Antibody Fv designs against N-carbamoyl-L-amino acid hydrolase

The target is N-carbamoyl-L-amino acid hydrolase from Gammaproteobacteria, possibly a single domain of it: MVEAINGARRLNCRFTGEAGHAGTVPMLHRKDALAAAAEWMVQVENLTRQRGGNLVATVGTLRCAPGAVNVIPGEVQLTLDIRARRMRR

The starting Fv, whose residues are labelled VH or VL and numbered sequentially along each chain: VH: EVQLVESGGNLVQPGGSLRLSCEVSGFLLSRLPLSWVRQAPGQGLEWLSIISPTGATIYAESVKDRFTISRPDSKNTLYLQMNSLRAEDTGTYFCARPRGFLLLSFDVWGQGTTVTVSS VL: DIQMTQSPSSLSASVGDRVTITCQASQDVFFGVNWYQQKPGKAPKLLIYGDTKLHTGVSSKFSGSGSGTHFTLTISSLQPEDIATYYCQQGLILFTSFGGGTKVEIK

In silico complex, binder last:
Amino acid sequence: MVEAINGARRLNCRFTGEAGHAGTVPMLHRKDALAAAAEWMVQVENLTRQRGGNLVATVGTLRCAPGAVNVIPGEVQLTLDIRARRMRR
Amino acid sequence: EVQLVESGGNLVQPGGSLRLSCEVSGFLLSRLPLSWVRQAPGQGLEWLSIISPTGATIYAESVKDRFTISRPDSKNTLYLQMNSLRAEDTGTYFCARPRGFLLLSFDVWGQGTTVTVSS
Amino acid sequence: DIQMTQSPSSLSASVGDRVTITCQASQDVFFGVNWYQQKPGKAPKLLIYGDTKLHTGVSSKFSGSGSGTHFTLTISSLQPEDIATYYCQQGLILFTSFGGGTKVEIK
């Protein structure tokens, strides 16, 4: 019997952009922190799946500021947990 | 093809400020993640900062309160504003393109610009 | 923080020799290691990414291997144009760090 041994790393990530009115800032001029975080999270999912094996990765929390429906986010804080699950034999 | 050319390196006193520029050609600045990486004389490489295609920024802990990466919309130019400079900031500063935003594999580099922080 | 320790710090070999450079990480490297070549007075050039993947336009004489904390770059047949300093890198953002380099010269 082989016990599982986990290696883990946790990252606290801050994406910084520039808040602005959602109806007035043109798309080309935006510094959207949530859009950047979303792209980053997609890369986490894709690279983890491509790496395969026992690697798992999770964004478990995300905070978006100011968090208003009509405001481009100027800041996102998220957590990433990365670990290698050991396979039991 | 993406090309990167740095400029603005100079001699500056401790506590001073300096702004570096990276001229980008290939009409893809708004679609590129771009990064600053430095190399102290005779030393290895150190990643400093990255700006995402959407304008969001991430900084290395060593510089997060002193350096600002920016990309003004009116130019195809990336900037690094460096404040409160220290002797350990001396080195060659490269603009570099990573392959992605999570994993920093730098596949395009500029030639570098030299910063000297000295009394 | 992940420290990348390269060895040797320098080496001298004959034309045609197989050269192996090693990189040791202080912790597991989950997404692999990149390798760069830097000639004097020039910017680094990406050779290998993700441990083993050859960057576009790079000669197949360069190969990478390893896993966990131990990684290698191999030059199958050393030539004069390969005189350079070689760097490994752990590329995960916020933890990215480079090795101290290995200077390769010809006897």
């Amino acid at each position: 019997m082989v016990e599982a041994i986990n290696g883990a790393r946790r990252l606290n990530c801050r994406f910084t952009g520039e808040a602005g009115h959602a109806g007035t800032v043109p798309m080309l001029h935006r510094k959207d922190a949530l859009a950047a975080a979303a792209e980053w999270m997609v890369q986490v999912e894709n690279l983890t799946r491509q790496r395969g094996g026992n690697l798992v990765a999770t964004v478990g929390t995300l905070r978006c500021a100011p968090g208003a429906v009509n405001v481009i986010p100027g800041e996102v804080q998220l957590t990433l947990d990365i670990r290698a699950r050991r396979m039991r034999r | 093809e993406v090309q990167l050319v740095e400029s603005g390196g100079n001699l500056v006193q401790p506590g001073g400020s300096l702004r570096l520029s990276c001229e980008v050609s290939g009409f893809l600045l708004s679609r590129l993640p771009l990064s600053w990486v430095r190399q102290a004389p005779g030393q290895g490489l150190e990643w400093l900062s990255i700006i995402s295609p959407t304008g969001a920024t991430i900084y290395a802990e060593s510089v997060k309160d002193r350096f600002t990466i920016s990309r003004p919309d009116s130019k195809n130019t990336l900037y690094l504003q460096m404040n409160s400079l220290r002797a350990e900031d001396t080195g060659t500063y490269f603009c570099a393109r990573p392959r992605g935003f999570l994993l920093l594999s730098f596949d395009v580099w500029g030639q570098g610009t030299t910063v000297t922080v000295s009394s | 923080d992940i420290q990348m320790t390269q060895s040797p710090s320098s080496l001298s070999a004959s034309v045609g020799d197989r050269v192996t450079i090693t990189c040791q990480a202080s912790q597991d490297v989950f997404f692999g290691v990149n390798w760069y070549q830097q000639k004097p007075g020039k910017a680094p050039k990406l050779l290998i990414y993700g441990d083993t993947k050859l960057h576009t336009g790079v000669s197949s004489k360069f190969s990478g291997s390893g896993s966990g904390t131990h990684f290698t770059l191999t030059i199958s047949s050393l030539q004069p144009e390969d005189i350079a300093t070689y760097y490994c890198q752990q590329g995960l953002i916020l933890f990215t760090s480079f090795g101290g380099g290995t200077k390769v010269e010809i006897k």

None of these binders has been made or tested, and all structures and binding effects are predictions.

The first mutant combines VH Thr54 to Ser with VH Ala56 to Gly, and is predicted to bind better than the starting design. In CDR-H2, serine keeps threonine's backbone pairing with target Asp32 and its packing on Ala35, but trades hydrogen bonds to the Asp32 and Ala36 backbone for one to Glu39. VH position 56 only grazes the target either way. Each edit removes a methyl group, which may let the loop settle more comfortably, though neither can be credited alone. This mutant becomes the baseline.

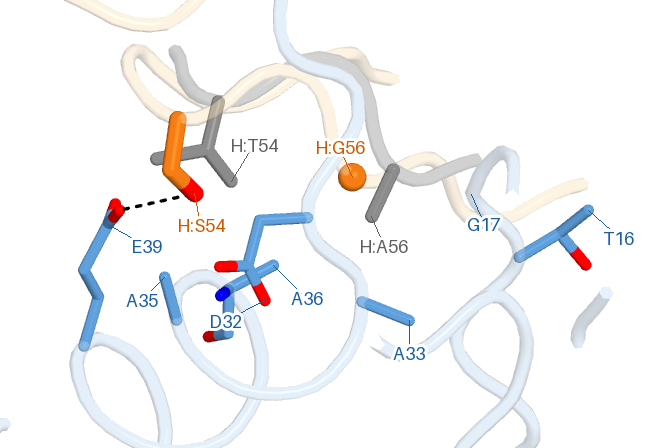
VH Thr54 to Ser and Ala56 to Gly near target Asp32, Ala35 and Glu39, with old side chains gray, new ones orange and target residues blue. In every panel, a dashed line is a polar contact in that particular model; only those that persist from model to model count as bonds in the text.

The predicted effect of VH Gly55 to Trp on binding is strongly negative. The glycine lies lightly against target Thr16 and the Arg30 to Asp32 loop, whereas the mutant cannot be placed on the target with confidence. The indole probably has no room, or the turn needs glycine's flexibility. The glycine stays.

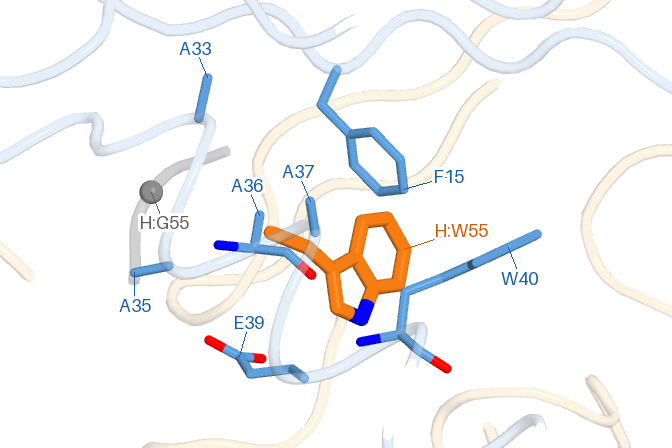
VH Gly55 to Trp, overlaid on the baseline pose, near target Phe15, Ala36 and Trp40.

For VH Gly56 to Arg, the computed result is much weaker binding. Glycine here skims target Thr16, Asp32 and Ala36, and arginine yields no reliable pose. A nearby aspartate might seem to invite a positive charge, but the space is probably too tight for a long side chain. The baseline is unchanged.

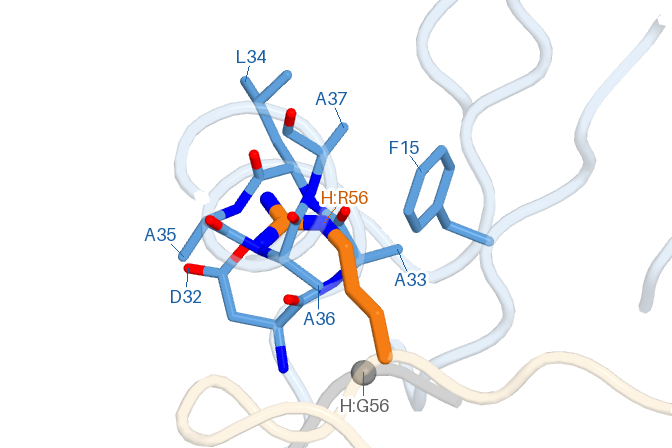
VH Gly56 to Arg, overlaid on the baseline pose, near target Phe15, Asp32 and Ala36.

With VL Leu94 to Phe, predicted binding improves over the baseline. This CDR-L3 leucine packs on target Leu11 and Cys13. Phenylalanine leaves Leu11, keeps Cys13 and reaches Phe15 and Trp40, while VH Ile58 loses touch with Cys13. The ring seems to suit the aromatic patch between the target's strand and helix, and it is carried forward.

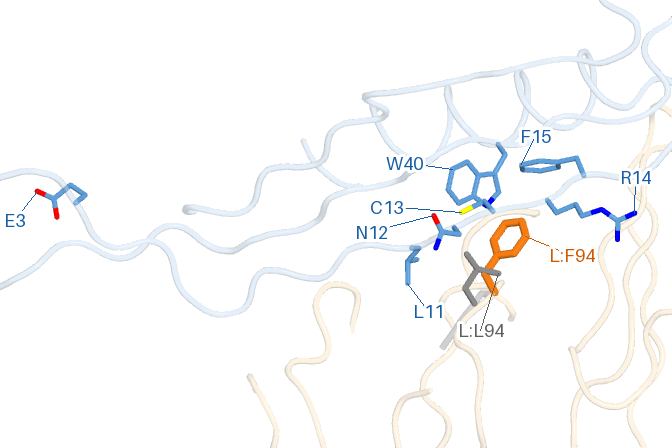
VL Leu94 to Phe beside target Leu11, Cys13, Phe15 and Trp40.

Relative to the baseline, VH Gly56 to Phe makes the Fv a much poorer binder in the prediction. The ring adds packing on target Phe15 and Ala36, but VH Ser54 loses its backbone pairing with Asp32 and its contact with Ala35, and VH Thr57 loses its pairing with Thr16. The side chain appears to wedge CDR-H2 away from the target, so glycine is retained.

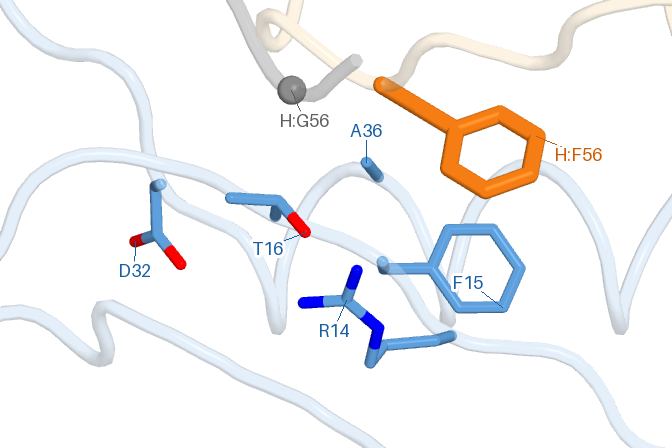
VH Gly56 to Phe among target Phe15, Thr16, Asp32 and Ala36.

The modelled effect of VH Ser54 to His on binding is negative. In the current baseline, serine hydrogen-bonds to the backbone of target Ala36. Histidine gives up that bond, keeps the Asp32 pairing and Ala35 contact, and adds packing on Ala36 and Glu39 and a hydrogen bond to Glu39. These contacts do not explain the decline, though a rigid ring may sit awkwardly against the helix. The edit is dropped.

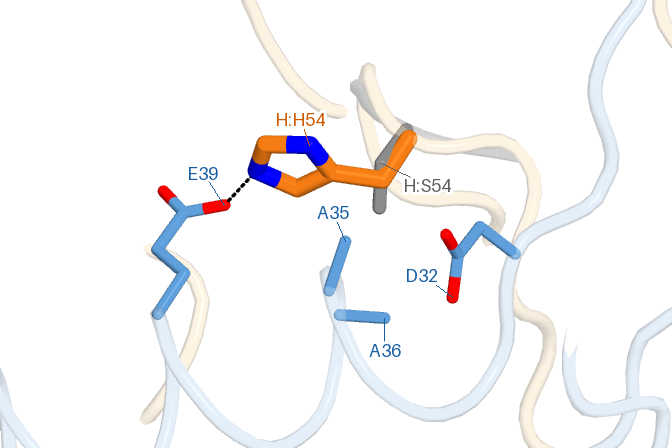
VH Ser54 to His against target Asp32, Ala35, Ala36 and Glu39.

For VH Gly100 to Arg together with VL Asp51 to Ser, computed binding is essentially unaltered. In CDR-H3, arginine packs on target Leu47, where glycine only brushed Gln43. In CDR-L2, serine forfeits the salt bridge to target Arg51 and finds no steady partner. Either the gain offsets the loss or neither matters much. Both edits are set aside.

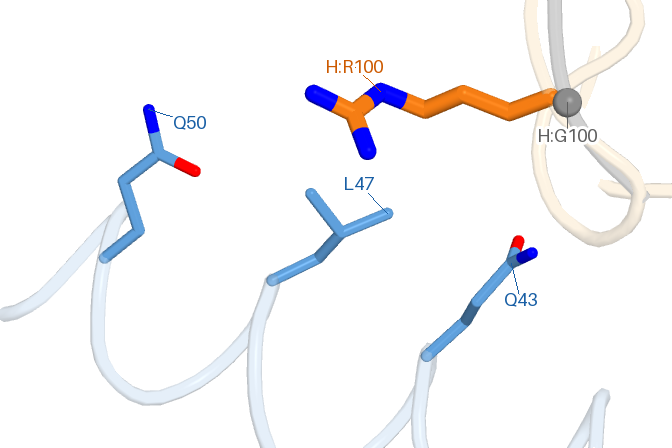
VH Gly100 to Arg near target Gln43, Leu47 and Gln50.

With VH Ser54 to Lys and VL Phe95 to Met, predicted binding holds steady. Lysine preserves the pairing with target Asp32 and packs on Ala35 and Ala36, losing serine's bond to the Ala36 backbone and forming no salt bridge with Glu39. Methionine keeps phenylalanine's contact with target Leu11 and adds Arg9. Flexible side chains seem to be accommodated, at least as a pair, but the baseline stands.

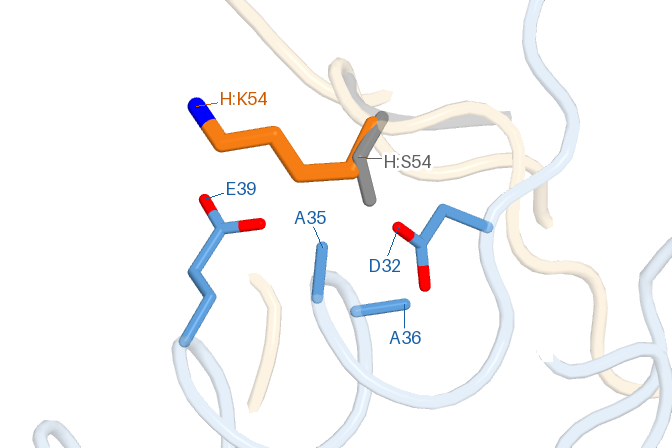
VH Ser54 to Lys near target Asp32, Ala35, Ala36 and Glu39.

Relative to the baseline, VH Thr57 to Ser is expected to give a better binder. Serine keeps the backbone pairing with target Thr16 but loses threonine's additional bond to that backbone. Meanwhile, VH Tyr59 comes to pack on Thr16, and VL Phe31 on Ile82. Removing the branch may let the neighboring residues seat better, since the serine itself gains no contact. This mutant is the new baseline.

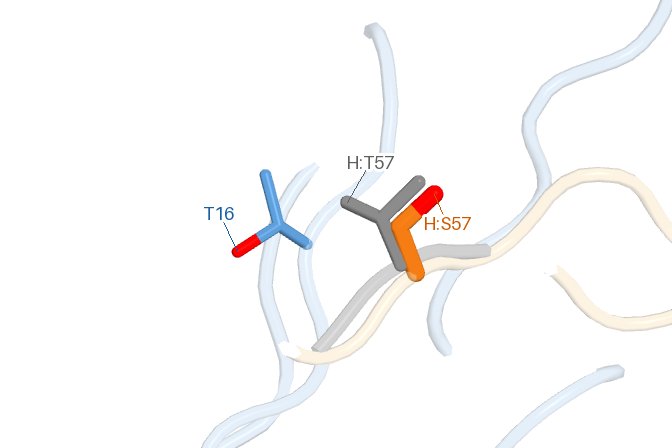
VH Thr57 to Ser beside target Thr16.

The predicted effect of VH Ser54 to Leu combined with VH Tyr59 to Phe is negative. Leucine keeps the Asp32 pairing and packs on target Ala35 and Glu39, but has no hydroxyl to bond to the Ala36 backbone. Phenylalanine only grazes target Thr16, where tyrosine packed. Either loss could be responsible, and new hydrogen bonds from VH Ser52 to Glu39 and VH Ser57 to Thr16 apparently do not compensate. Neither edit is kept.

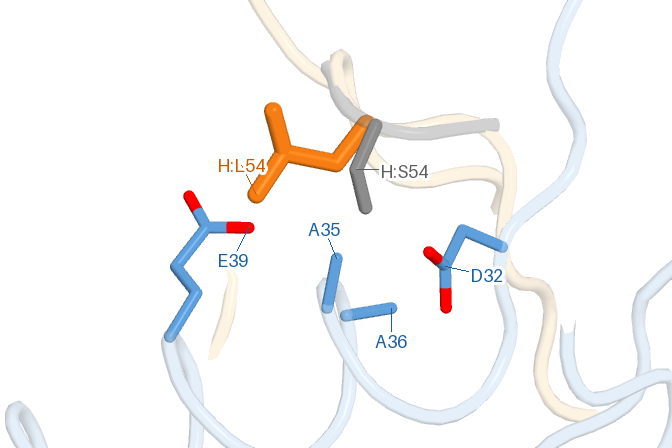
VH Ser54 to Leu against target Asp32, Ala35, Ala36 and Glu39.

For VH Ser52 to Phe, VH Gly100 to Pro and VH Leu102 to Asn together, the computed result is tighter binding. Where serine hardly reached the target, VH Phe52 packs on Phe15, Ala36, Glu39 and Trp40, and VH Phe101 withdraws from that patch. Asparagine keeps leucine's backbone bond to target Gln43 and its Leu47 contact but sheds the remaining packing, while VH Leu103 picks up Trp40. Proline makes no steady contact, though it may stiffen CDR-H3. The new ring is a plausible contributor, but its effect is not isolated. All three edits enter the baseline.

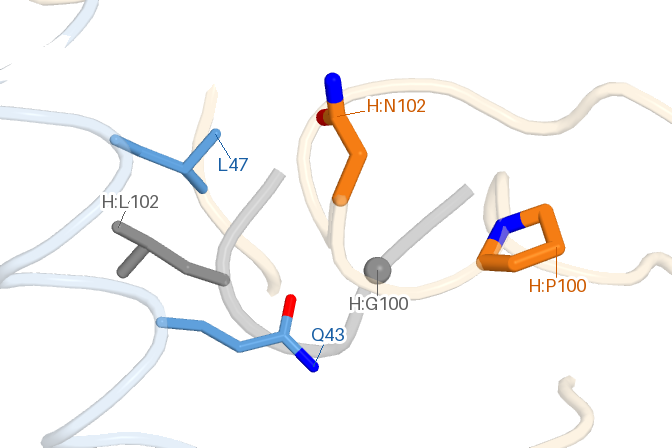
VH Leu102 to Asn and Gly100 to Pro near target Gln43 and Leu47, with the old binder overlaid on the new pose.

With VH Gly56 to Thr and VL Asp28 to Glu, predicted binding deteriorates sharply. Threonine bonds to the backbone of target Asp32 and packs on Ala36, but VH Ser57 loses its Thr16 pairing, VH Ser54 its Ala36 bond and VH Phe52 its Trp40 contact. The CDR-L1 residue merely shifts from brushing target Asn6 and Gly7 to brushing Ala84. Given the arginine and phenylalanine results, crowding at VH position 56 is the likelier cause. The pair is discarded.

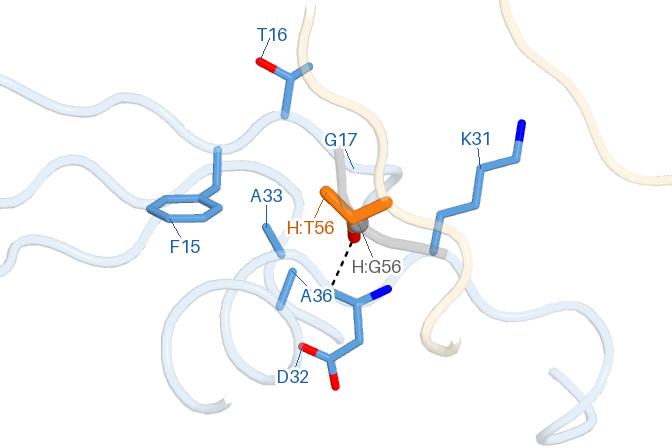
VH Gly56 to Thr among target Phe15, Thr16, Asp32 and Ala36.

Relative to the baseline, VH Ser54 to Asp, VH Ser57 to Leu and VH Phe101 to Ser make a far poorer predicted binder. Aspartate keeps most of serine's contacts but brings a negative charge close to target Glu39. Leucine retains the Thr16 pairing and replaces a side-chain hydrogen bond with packing. VH position 101 touches the target only lightly either way, yet VH Asn102 loses its bond to Gln43 and VH Leu103 leaves Trp40. Charge repulsion and a less well supported CDR-H3 could both contribute. The baseline is retained.

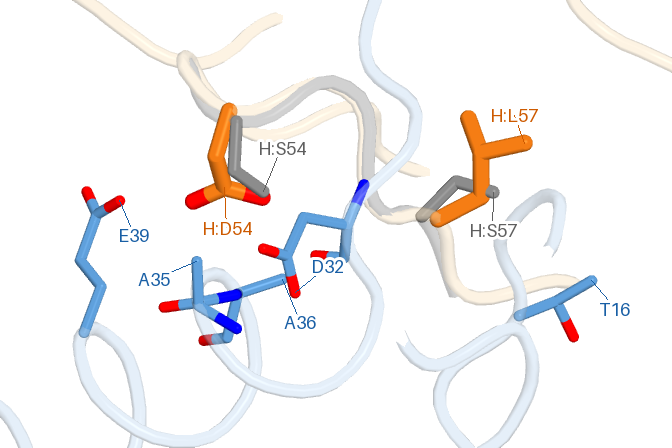
VH Ser54 to Asp and Ser57 to Leu near target Thr16, Asp32 and Glu39.

The modelled effect of VL Phe30 to Tyr is neutral. Both CDR-L1 rings pack on target Arg9, Leu55, Ile82 and Arg83. Tyrosine adds packing and a hydrogen bond at Gly7, plus a backbone bond to Arg51, while VL Leu92 loses Trp40 and VL Phe94 loses Arg14. The ring probably does the main work, and phenylalanine stays.

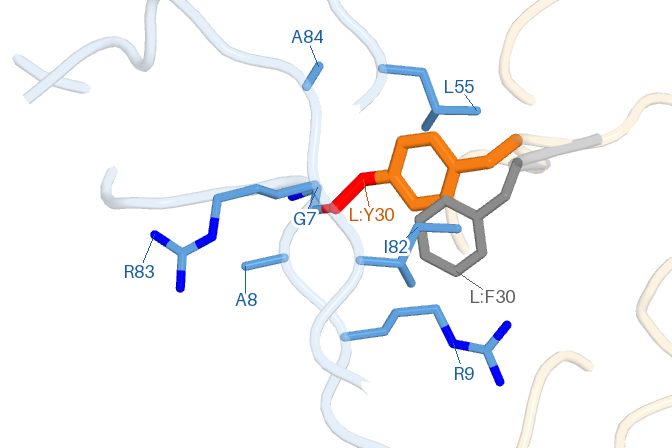
VL Phe30 to Tyr among target Gly7, Arg9, Leu55, Ile82 and Arg83.

For VH Leu104 to Ile with VL Phe31 to Tyr, computed binding is about the same. Isoleucine packs on target Leu47 as leucine does. Tyrosine keeps the contacts with target Leu47, Thr48 and Leu55, and adds Ile82 and a hydrogen bond to Thr48, but VL Leu92 slips off Trp40 and Val44. The gains and losses may cancel, and neither edit is adopted.

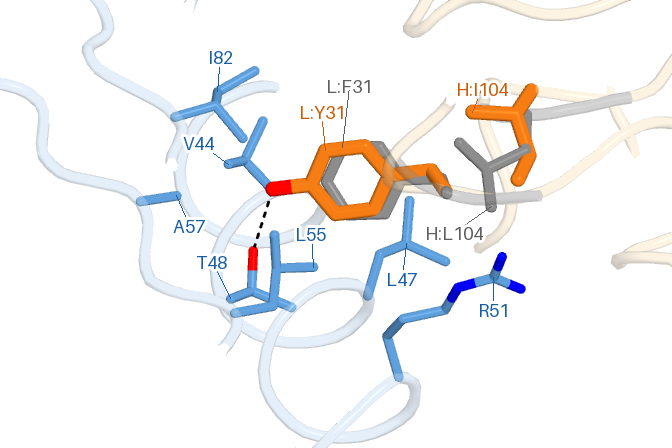
VL Phe31 to Tyr and VH Leu104 to Ile near target Leu47, Thr48 and Leu55.

The best design overall carries VH Phe52, Ser54, Gly56, Ser57, Pro100 and Asn102 with VL Phe94. It has a confidently modelled interface and is predicted to bind far better than the starting Fv: VH: EVQLVESGGNLVQPGGSLRLSCEVSGFLLSRLPLSWVRQAPGQGLEWLSIIFPSGGSIYAESVKDRFTISRPDSKNTLYLQMNSLRAEDTGTYFCARPRPFNLLSFDVWGQGTTVTVSS VL: DIQMTQSPSSLSASVGDRVTITCQASQDVFFGVNWYQQKPGKAPKLLIYGDTKLHTGVSSKFSGSGSGTHFTLTISSLQPEDIATYYCQQGLIFFTSFGGGTKVEIK

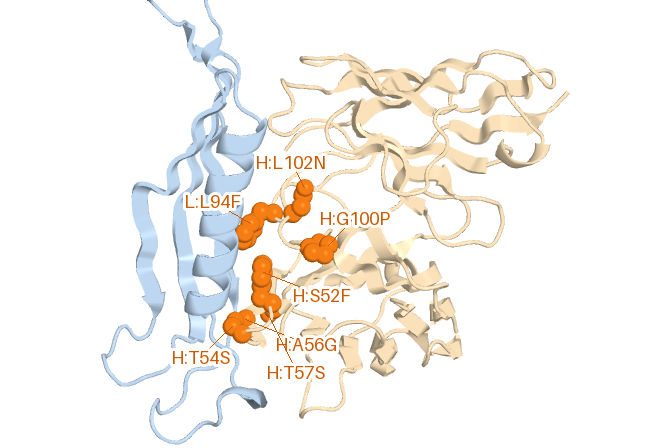
The final complex, with the target pale blue, the binder pale orange and side chains that differ from the start shown as orange spheres.

The predictions favor a compact CDR-H2 that pairs its backbone with target Asp32 and Thr16. That means serine at VH 54 and 57 and glycine at VH 55 and 56. They also favor aromatic rings on the patch around target Phe15 and Trp40, supplied by VL Phe94 and, on less direct evidence, VH Phe52. VH Asn102, Leu103 and Leu104 cover target Gln43, Trp40 and Leu47 with backbone hydrogen bonds and packing. VL Phe30 and Phe31 cover the surface around target Leu55, where tyrosine brings no net predicted gain. VL Asp51 forms a salt bridge with target Arg51, though its value is unresolved.

The clearest thing to avoid is added bulk at VH 55 or 56. Histidine at VH 54 is also disfavored, as are leucine and aspartate there, though those two appear only alongside other edits. New contacts are not enough to improve predicted binding, particularly when they cost the backbone pairing of CDR-H2.